The starting design is a 113-residue nanobody that sits against a helix and the neighbouring loops of a bacterial molybdenum cofactor carrier. All structures and effects here are model-based predictions, and none has been tested experimentally. Residues are numbered sequentially along each chain, not by an antibody scheme.

Target: MMTEPTYLPQRIISGGQTGADRAALDAAIELNIPHGGFVPARRRAEDGPISDHYDVTELPTDSYDERTEQNVLAADATLIVSVGALTGGSATTKRLARRHGKECLHVNLERLSDDEAVRVLREWLAEARPAVLNVAGPRESTTPGIYDRVRTLLRAALSP

Starting design: QVQLVESGGGLVQPGRSLRLSCAASGYTSGNYYMAWYRQAPGKQRELVASIYIGDRTSYADSVKGRFTISRDNGKNTVYLQMNSLKPEDTAVYYCNVPDLLYWGQGTQVTVSS

Modelled complex:
Amino acid sequence: MMTEPTYLPQRIISGGQTGADRAALDAAIELNIPHGGFVPARRRAEDGPISDHYDVTELPTDSYDERTEQNVLAADATLIVSVGALTGGSATTKRLARRHGKECLHVNLERLSDDEAVRVLREWLAEARPAVLNVAGPRESTTPGIYDRVRTLLRAALSP
Amino acid sequence: QVQLVESGGGLVQPGRSLRLSCAASGYTSGNYYMAWYRQAPGKQRELVASIYIGDRTSYADSVKGRFTISRDNGKNTVYLQMNSLKPEDTAVYYCNVPDLLYWGQGTQVTVSS
Repeated sequence: MMTEPTYLPQRIISGGQTGADRAALDAAIELNIPHGGFVPARRRAEDGPISDHYDVTELPTDSYDERTEQNVLAADATLIVSVGALTGGSATTKRLARRHGKECLHVNLERLSDDEAVRVLREWLAEARPAVLNVAGPRESTTPGIYDRVRTLLRAALSP
Repeated sequence: QVQLVESGGGLVQPGRSLRLSCAASGYTSGNYYMAWYRQAPGKQRELVASIYIGDRTSYADSVKGRFTISRDNGKNTVYLQMNSLKPEDTAVYYCNVPDLLYWGQGTQVTVSS
């Protein structure tokens, strides 16, 4: 359909949590895009310590909020994926991106069809052209199914 | 392109001090995590000290109380002040950020009588 080339970040990072964060790391690995990100002390996540399979950097803090701000600062742009309005940590992520002058896109999968979400994301990437893309969103326990949806979105939007 | 250049190493006697510098170029203001690593002959590279958001710091147990990581205001430079140096501190010291794909050449620190 479209003939325009897909913009690919040089690195995709996240906080390593279940759900949106983990999906971003897995999508990056599957797409052969370098991955990374900052994670809490002891590689903390709700499903236990984050596997050594992921090339992430452990911070000395247990605080998810400090970890989140570090990832926002380390990236050129932040993508937030949600189902519904931004709340809690995702709203904090958006506020931090704006405070630090970072490009930020919110993709609400309750409002956008899959095809629309892919198109919006591809257009934003072509414009913002982040070398390092941070991906955020809810954990799997809060929004069951979000992992699969974010992984699918990223694979579609970042495929040639 | 982010580039990090280490300097300040040398040959010193035990108990003396050195100050290492890590100069960054191509750095955007958005990356506040930097770390010092070291690699002694025949050993794995190890994390020595890190500085991150809010100028919070962390140290390997082997260097706590002797080494201090710091960052200059308005700068692209991170320092490692190494006091009370011991022969076991002998290593090549590297600064790094996670988004670099390559390690630099580092700076040699040799602590010997």

From the binder's CDR1, Tyr32 rests on target Leu73, and Tyr33 on Phe38, Thr57 and Leu59. In CDR2, Tyr52 covers target Leu59, Pro60 and Thr61, with Ser58 also against Pro60. Binder Ile53 meets Glu69 and Leu73 and hydrogen-bonds through its backbone to Gln70, while binder Arg56 forms a salt bridge with Glu66. From CDR3, Pro98 lies against target Phe38 and Thr57. Each variant edits the working design, the best so far.

Introduced into the binder, proline 98 to glycine improves the predicted affinity. The proline's packing on target Phe38 and Thr57 dwindles to a graze of Phe38, so contacts do not explain the gain. A more flexible CDR3 may settle more easily. Gly98 enters the working design.

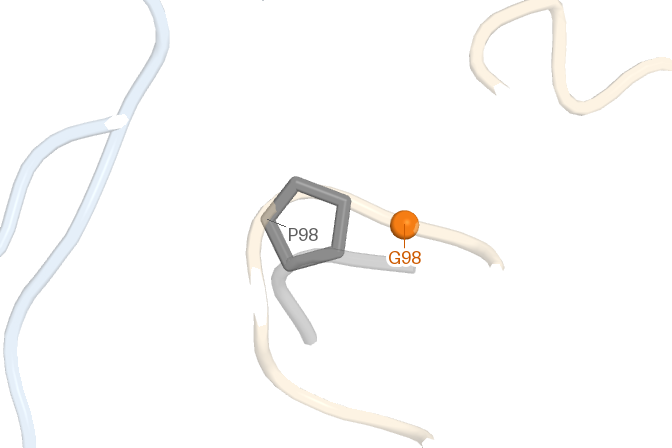
Proline 98 to glycine, with the old binder laid onto the new pose and the old side chain gray, the new orange and target residues blue, though none is near enough to draw here. Dashes in these pictures mark polar contacts in a single prediction; a bond that most other predictions lack is treated as absent in the text.

As for tyrosine 33 to leucine, the binder is predicted to bind far worse. The CDR1 ring spanned target Phe38, Thr57 and Leu59, and with leucine no reliable pose emerges. A smaller, branched side chain probably cannot cover this broad patch. Tyr33 stays.

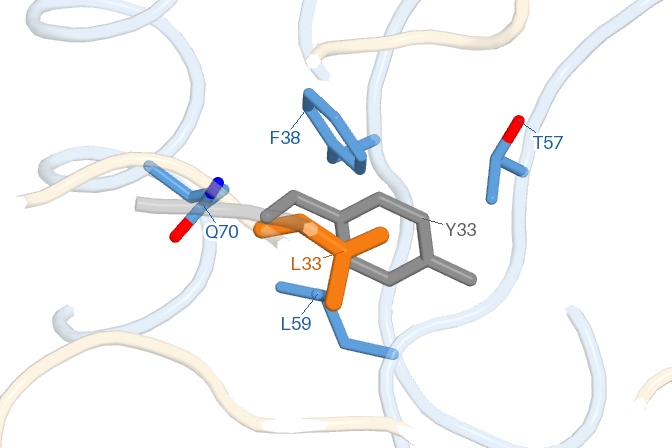
Tyrosine 33 to leucine, beside target Phe38, Thr57, Leu59 and Gln70.

The variant with arginine 56 to lysine and leucine 101 to arginine is expected to bind more avidly than the working design. Lys56 preserves the salt bridge to target Glu66. In CDR3, where leucine lay against target Arg11, Arg101 pairs with Asp55 and hydrogen-bonds to target Thr57, and binder Asp99 gains a backbone hydrogen bond to Arg11. These polar links may outweigh the repulsion between Arg101 and Arg11, though the edits' shares cannot be separated. Both are kept.

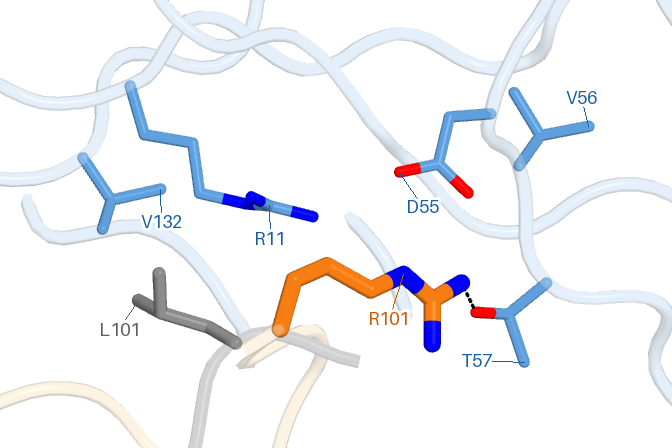
Leucine 101 to arginine, among target Arg11, Asp55, Thr57 and Val132.

The binder with threonine 57 to asparagine and glycine 98 to arginine should, by prediction, bind far less avidly. Neither residue at binder position 57, in CDR2, makes lasting contact. Arg98 reaches target Asp76 in a salt bridge, but binder Asp99 loses its hydrogen bond to the Gly37 backbone, suggesting that the new pairing disturbs the loop. Neither edit is taken up.

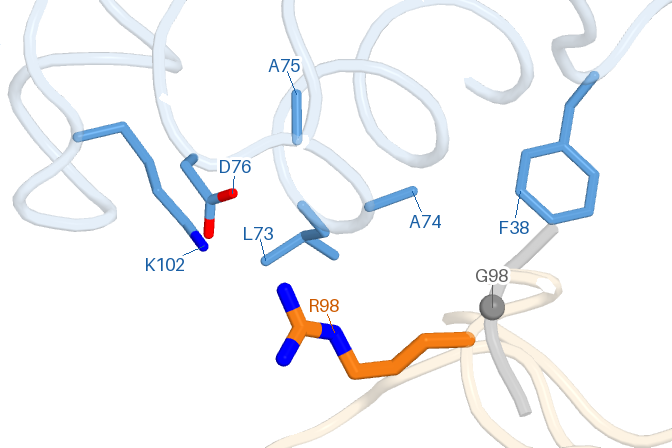
Glycine 98 to arginine, near target Phe38, Leu73, Ala74 and Asp76.

For tyrosine 52 to aspartate, the computed binding is much poorer than that of the working design. The ring that covered target Leu59, Pro60 and Thr61 is gone, and the binder has no dependable placement. A short carboxylate offers little nonpolar surface and may be repelled by nearby Glu66. The edit is dropped.

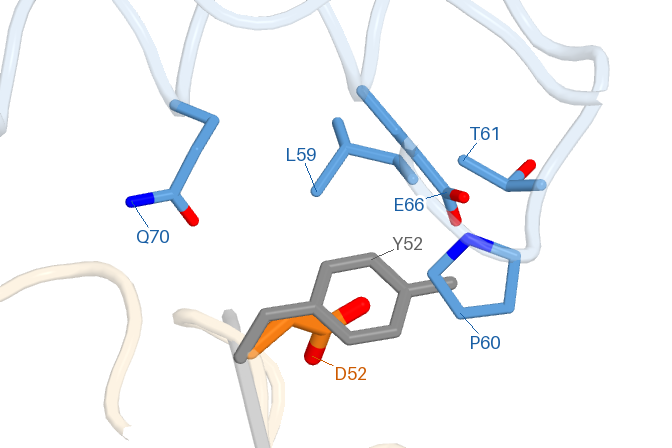
Tyrosine 52 to aspartate, laid onto the earlier pose beside target Leu59, Pro60, Thr61 and Glu66.

When lysine 56 to tyrosine and aspartate 99 to arginine are applied, predicted binding weakens sharply. Lys56 had paired with target Glu66, while Asp99 paired with Arg11 and lay along Gly36, Gly37 and Phe38. The variant's pose is uncertain. Removing two complementary charges and putting a positive one near Arg11 is a plausible cause, though either edit could dominate. Both are discarded.

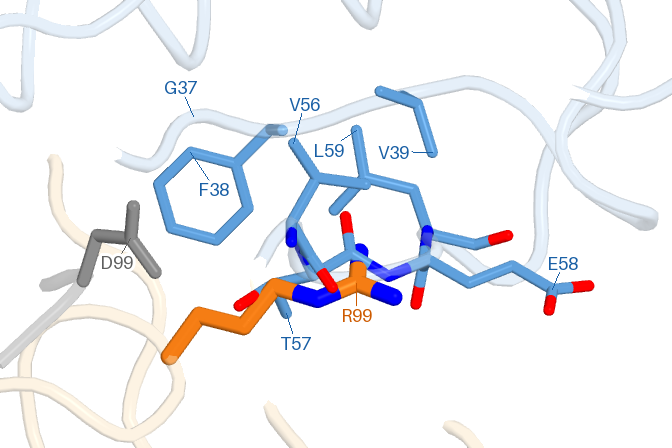
Aspartate 99 to arginine, laid onto the earlier pose near target Gly37, Phe38 and Thr57.

Introduced alone, glycine 98 to arginine compromises the predicted affinity. Where glycine only brushed target Phe38, arginine bridges to Asp76 and hydrogen-bonds to the Ala74 backbone. It also approaches the target's positive Lys102, and binder Asp99 again loses its bond to Gly37. In this pose the costs appear to exceed the gains, so the working design is unchanged.

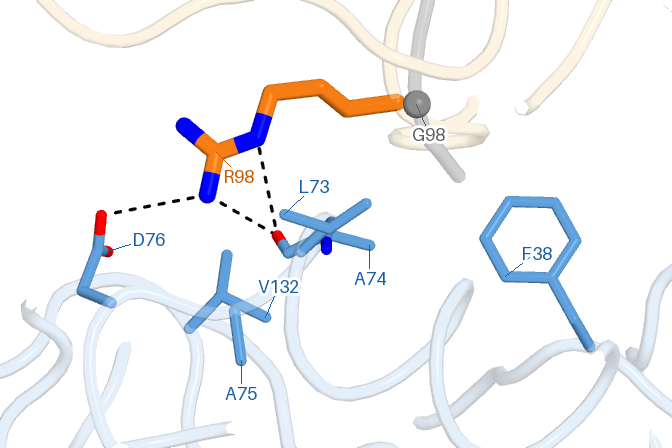
Glycine 98 to arginine, with target Phe38, Ala74, Asp76 and Val132.

As for tyrosine 52 to phenylalanine with threonine 57 to asparagine, the binder ends up binding better in the model. The pose shifts, and Phe52 adds target Glu66 and Gln70 to the three loop residues tyrosine covered, while Asn57 just grazes Pro60. Binder Tyr32 now packs against Glu69 and hydrogen-bonds to it, and Lys56 reaches Pro60. In exchange, Ile53 leaves Glu69, Ser58 eases off Pro60, and Asp99 loses its backbone bond to Arg11. Shedding the hydroxyl may let the ring nestle between loop and helix, but this variant cannot apportion the credit. Both edits carry forward.

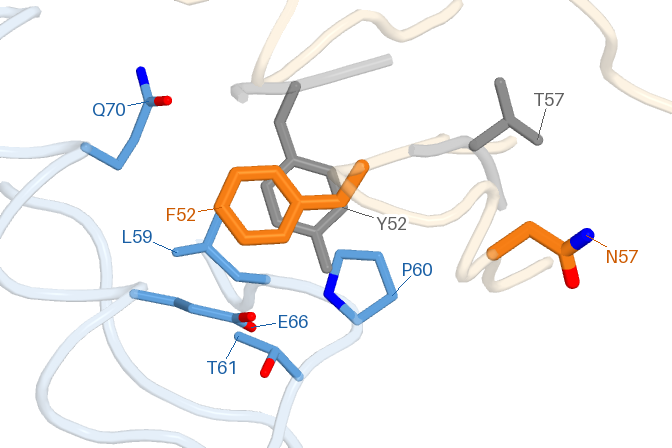
Tyrosine 52 to phenylalanine and threonine 57 to asparagine, with target Leu59, Pro60, Thr61, Glu66 and Gln70.

The variant with serine 29 to valine and tyrosine 32 to phenylalanine is expected to bind less avidly than the working design. In CDR1, Val29 gives up serine's faint touch on target Leu73. Phe32 still rests on Leu73 but loses both the packing and the hydrogen bond to Glu69. The missing hydroxyl is the likelier cause, although it is not tested alone. Neither edit is kept.

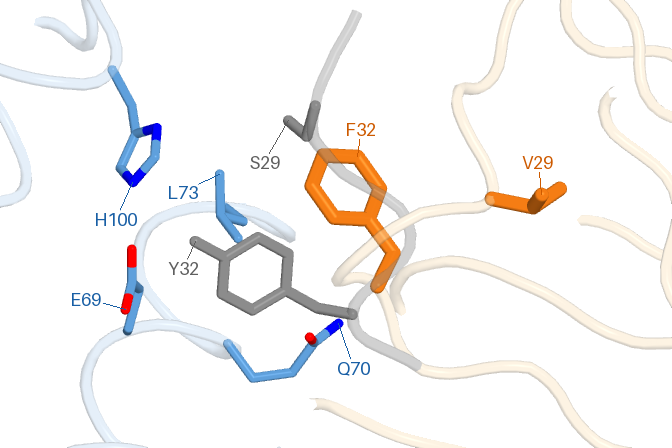
Serine 29 to valine and tyrosine 32 to phenylalanine, near target Glu69, Gln70, Leu73 and His100.

The binder with phenylalanine 52 to tyrosine and arginine 101 to leucine is predicted to bind far less avidly. In the working design, Arg101 now pairs with target Asp76 and packs against Val132, whereas leucine loses the salt bridge and scarcely reaches Val132. Tyr52 holds only Leu59 and Pro60. The pose moves, taking binder Tyr32 off Glu69 and Lys56 off Pro60, and new links from Ser29 to Asp76 and Asp99 to Arg11 apparently cannot compensate. Both reversions are set aside.

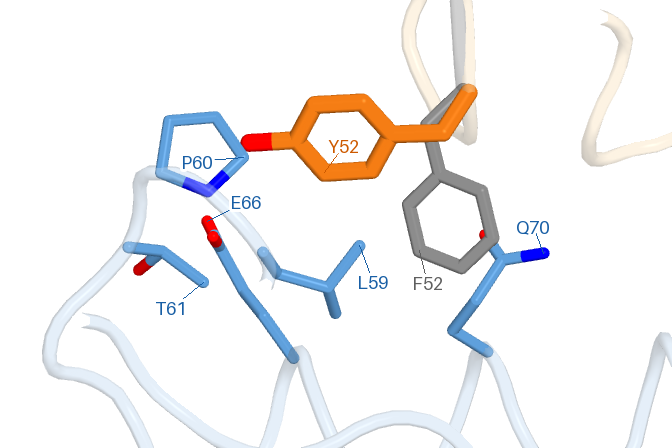
Phenylalanine 52 to tyrosine, with the old binder laid onto the new pose, beside target Leu59, Pro60, Glu66 and Gln70.

For serine 58 to tyrosine with aspartate 99 to tyrosine, computed binding falls well below that of the working design. Tyr58 packs against target Pro60, which serine only skimmed. Asp99 had no lasting contact in this pose, while Tyr99 spreads over target Arg11, Ile13, Gly36 to Phe38 and Thr57, and hydrogen-bonds to the Gly37 and Asp55 backbones. Yet binder Tyr32 loses Glu69 and Leu100 loses Phe38, so the added bulk seems to displace more useful contacts. The pair is dropped.

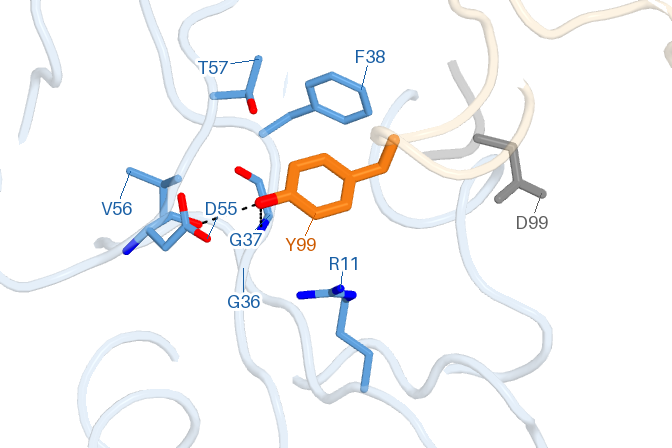
Aspartate 99 to tyrosine, among target Arg11, Gly37, Phe38, Asp55 and Thr57.

When tyrosine 33 to tryptophan and serine 50 to tryptophan are applied, the modelled interaction weakens. Trp33 keeps target Leu59, adds Pro60 and hydrogen-bonds to the Glu58 backbone, but abandons Phe38, Thr57 and Gln70. In CDR2, Trp50 covers Pro60 and Thr61, where serine hardly reached Pro60. The binder shifts, and although its Leu47 and Ile53 gain contacts, Tyr32 loses both Glu69 and Leu73. Two large rings may draw it toward the loop at the expense of the helix. Neither is retained.

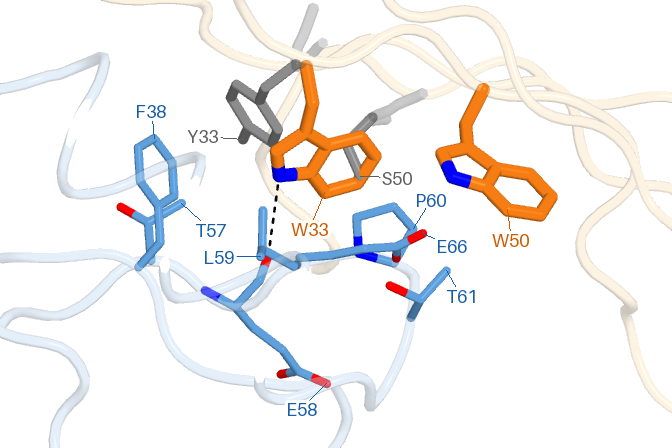
Tyrosine 33 to tryptophan and serine 50 to tryptophan, with target Phe38, Glu58, Leu59, Pro60 and Thr61.

Introduced together, serine 58 to alanine and glycine 98 to arginine improve the predicted affinity. Ala58 skims target Pro60 as serine did. Arg98 keeps the backbone hydrogen bond to Gln70 that glycine makes in this pose and adds packing on Leu73. The rest of CDR3 also gains, with Asp99 against target Ala74, Leu100 against target Thr57 and Arg101 bonded to the Ala74 backbone. Arg98 fared poorly when it reached for Asp76, so its value probably depends on the pose, though Ala58 may contribute. Both join the working design.

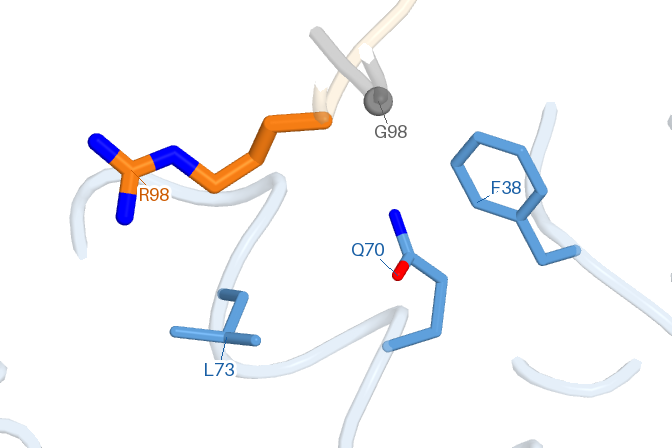
Glycine 98 to arginine, beside target Phe38, Gln70 and Leu73.

As for phenylalanine 52 to tyrosine on its own, the binder is predicted to bind far worse. The ring keeps target Pro60 and Thr61 but loses Leu59, Glu66 and Gln70. As the pose shifts, binder Tyr32 stops packing on Glu69, and Lys56 loses Pro60 and a hydrogen bond to Thr61, while Ile53, Lys56 and Ala58 pick up other packing. This isolates the hydroxyl, which seems to have no room where the ring meets both loop and helix. Phe52 stays.

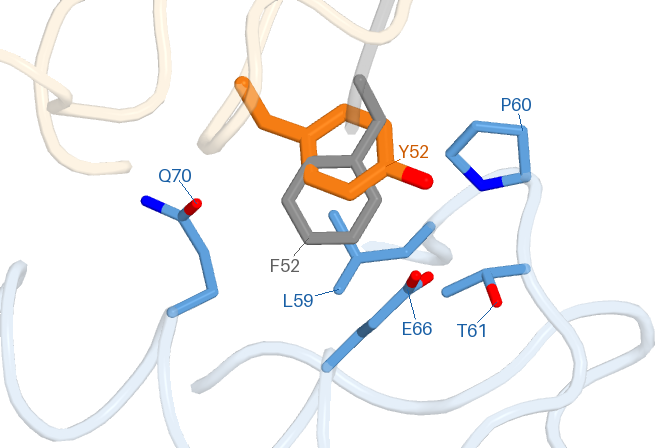
Phenylalanine 52 to tyrosine, with target Leu59, Pro60, Thr61, Glu66 and Gln70.

The variant with glycine 30 to proline and alanine 58 to lysine is expected to bind far less avidly than the working design. Gly30 and Ala58 touched target Leu73 and Pro60 only lightly, yet no trustworthy pose remains. Proline may distort CDR1, or lysine may crowd the target loop, but the contacts cannot say which. Both edits are dropped.

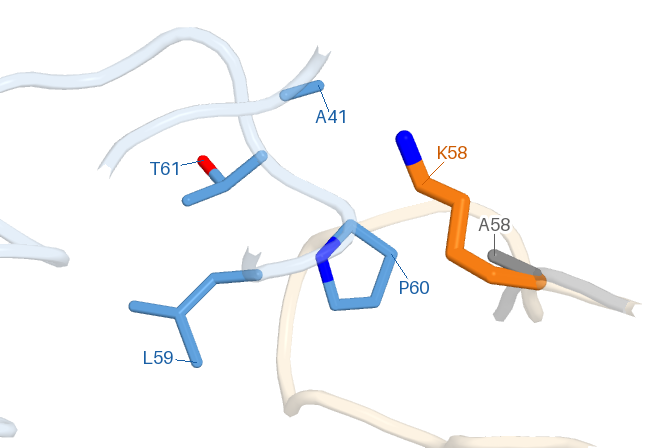
Alanine 58 to lysine, laid onto the earlier pose near target Ala41, Leu59, Pro60 and Thr61.

The best design overall carries Phe52, Lys56, Asn57, Ala58, Arg98 and Arg101. It has a confidently modelled interface and is predicted to bind far better than the starting design.

Final design: QVQLVESGGGLVQPGRSLRLSCAASGYTSGNYYMAWYRQAPGKQRELVASIFIGDKNAYADSVKGRFTISRDNGKNTVYLQMNSLKPEDTAVYYCNVRDLRYWGQGTQVTVSS

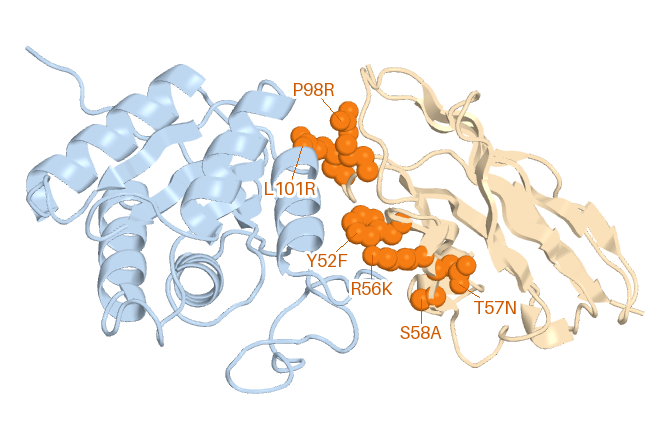
The final complex, with the target pale blue, the binder pale orange and the side chains that differ from the start as orange spheres.

Against this target, the predictions favor three aromatic side chains, each suited to its patch. Binder position 33 takes tyrosine across target Phe38, Thr57, Leu59 and Gln70. Position 52 takes phenylalanine between the Leu59 to Thr61 loop and the helix at Glu66 and Gln70. Position 32 takes tyrosine, with its ring on Leu73 and a hydrogen bond to Glu69. Around these, they favor positive charges facing the target's acids, with Lys56 at Glu66 and Arg101 at Asp76. Arg98 fits when it lies on Leu73, binder Leu100 adds cover over target Phe38 and Thr57, and binder position 58 does best small.

The predictions disfavor leucine at binder position 33, and either aspartate or, in the final pose, tyrosine at 52. They also go against paired edits that add bulk at 33 and 50 or at 58 and 99. Extra contacts and salt bridges are not enough in themselves, and variants that pull Tyr32 away from target Glu69 are consistently predicted to bind worse.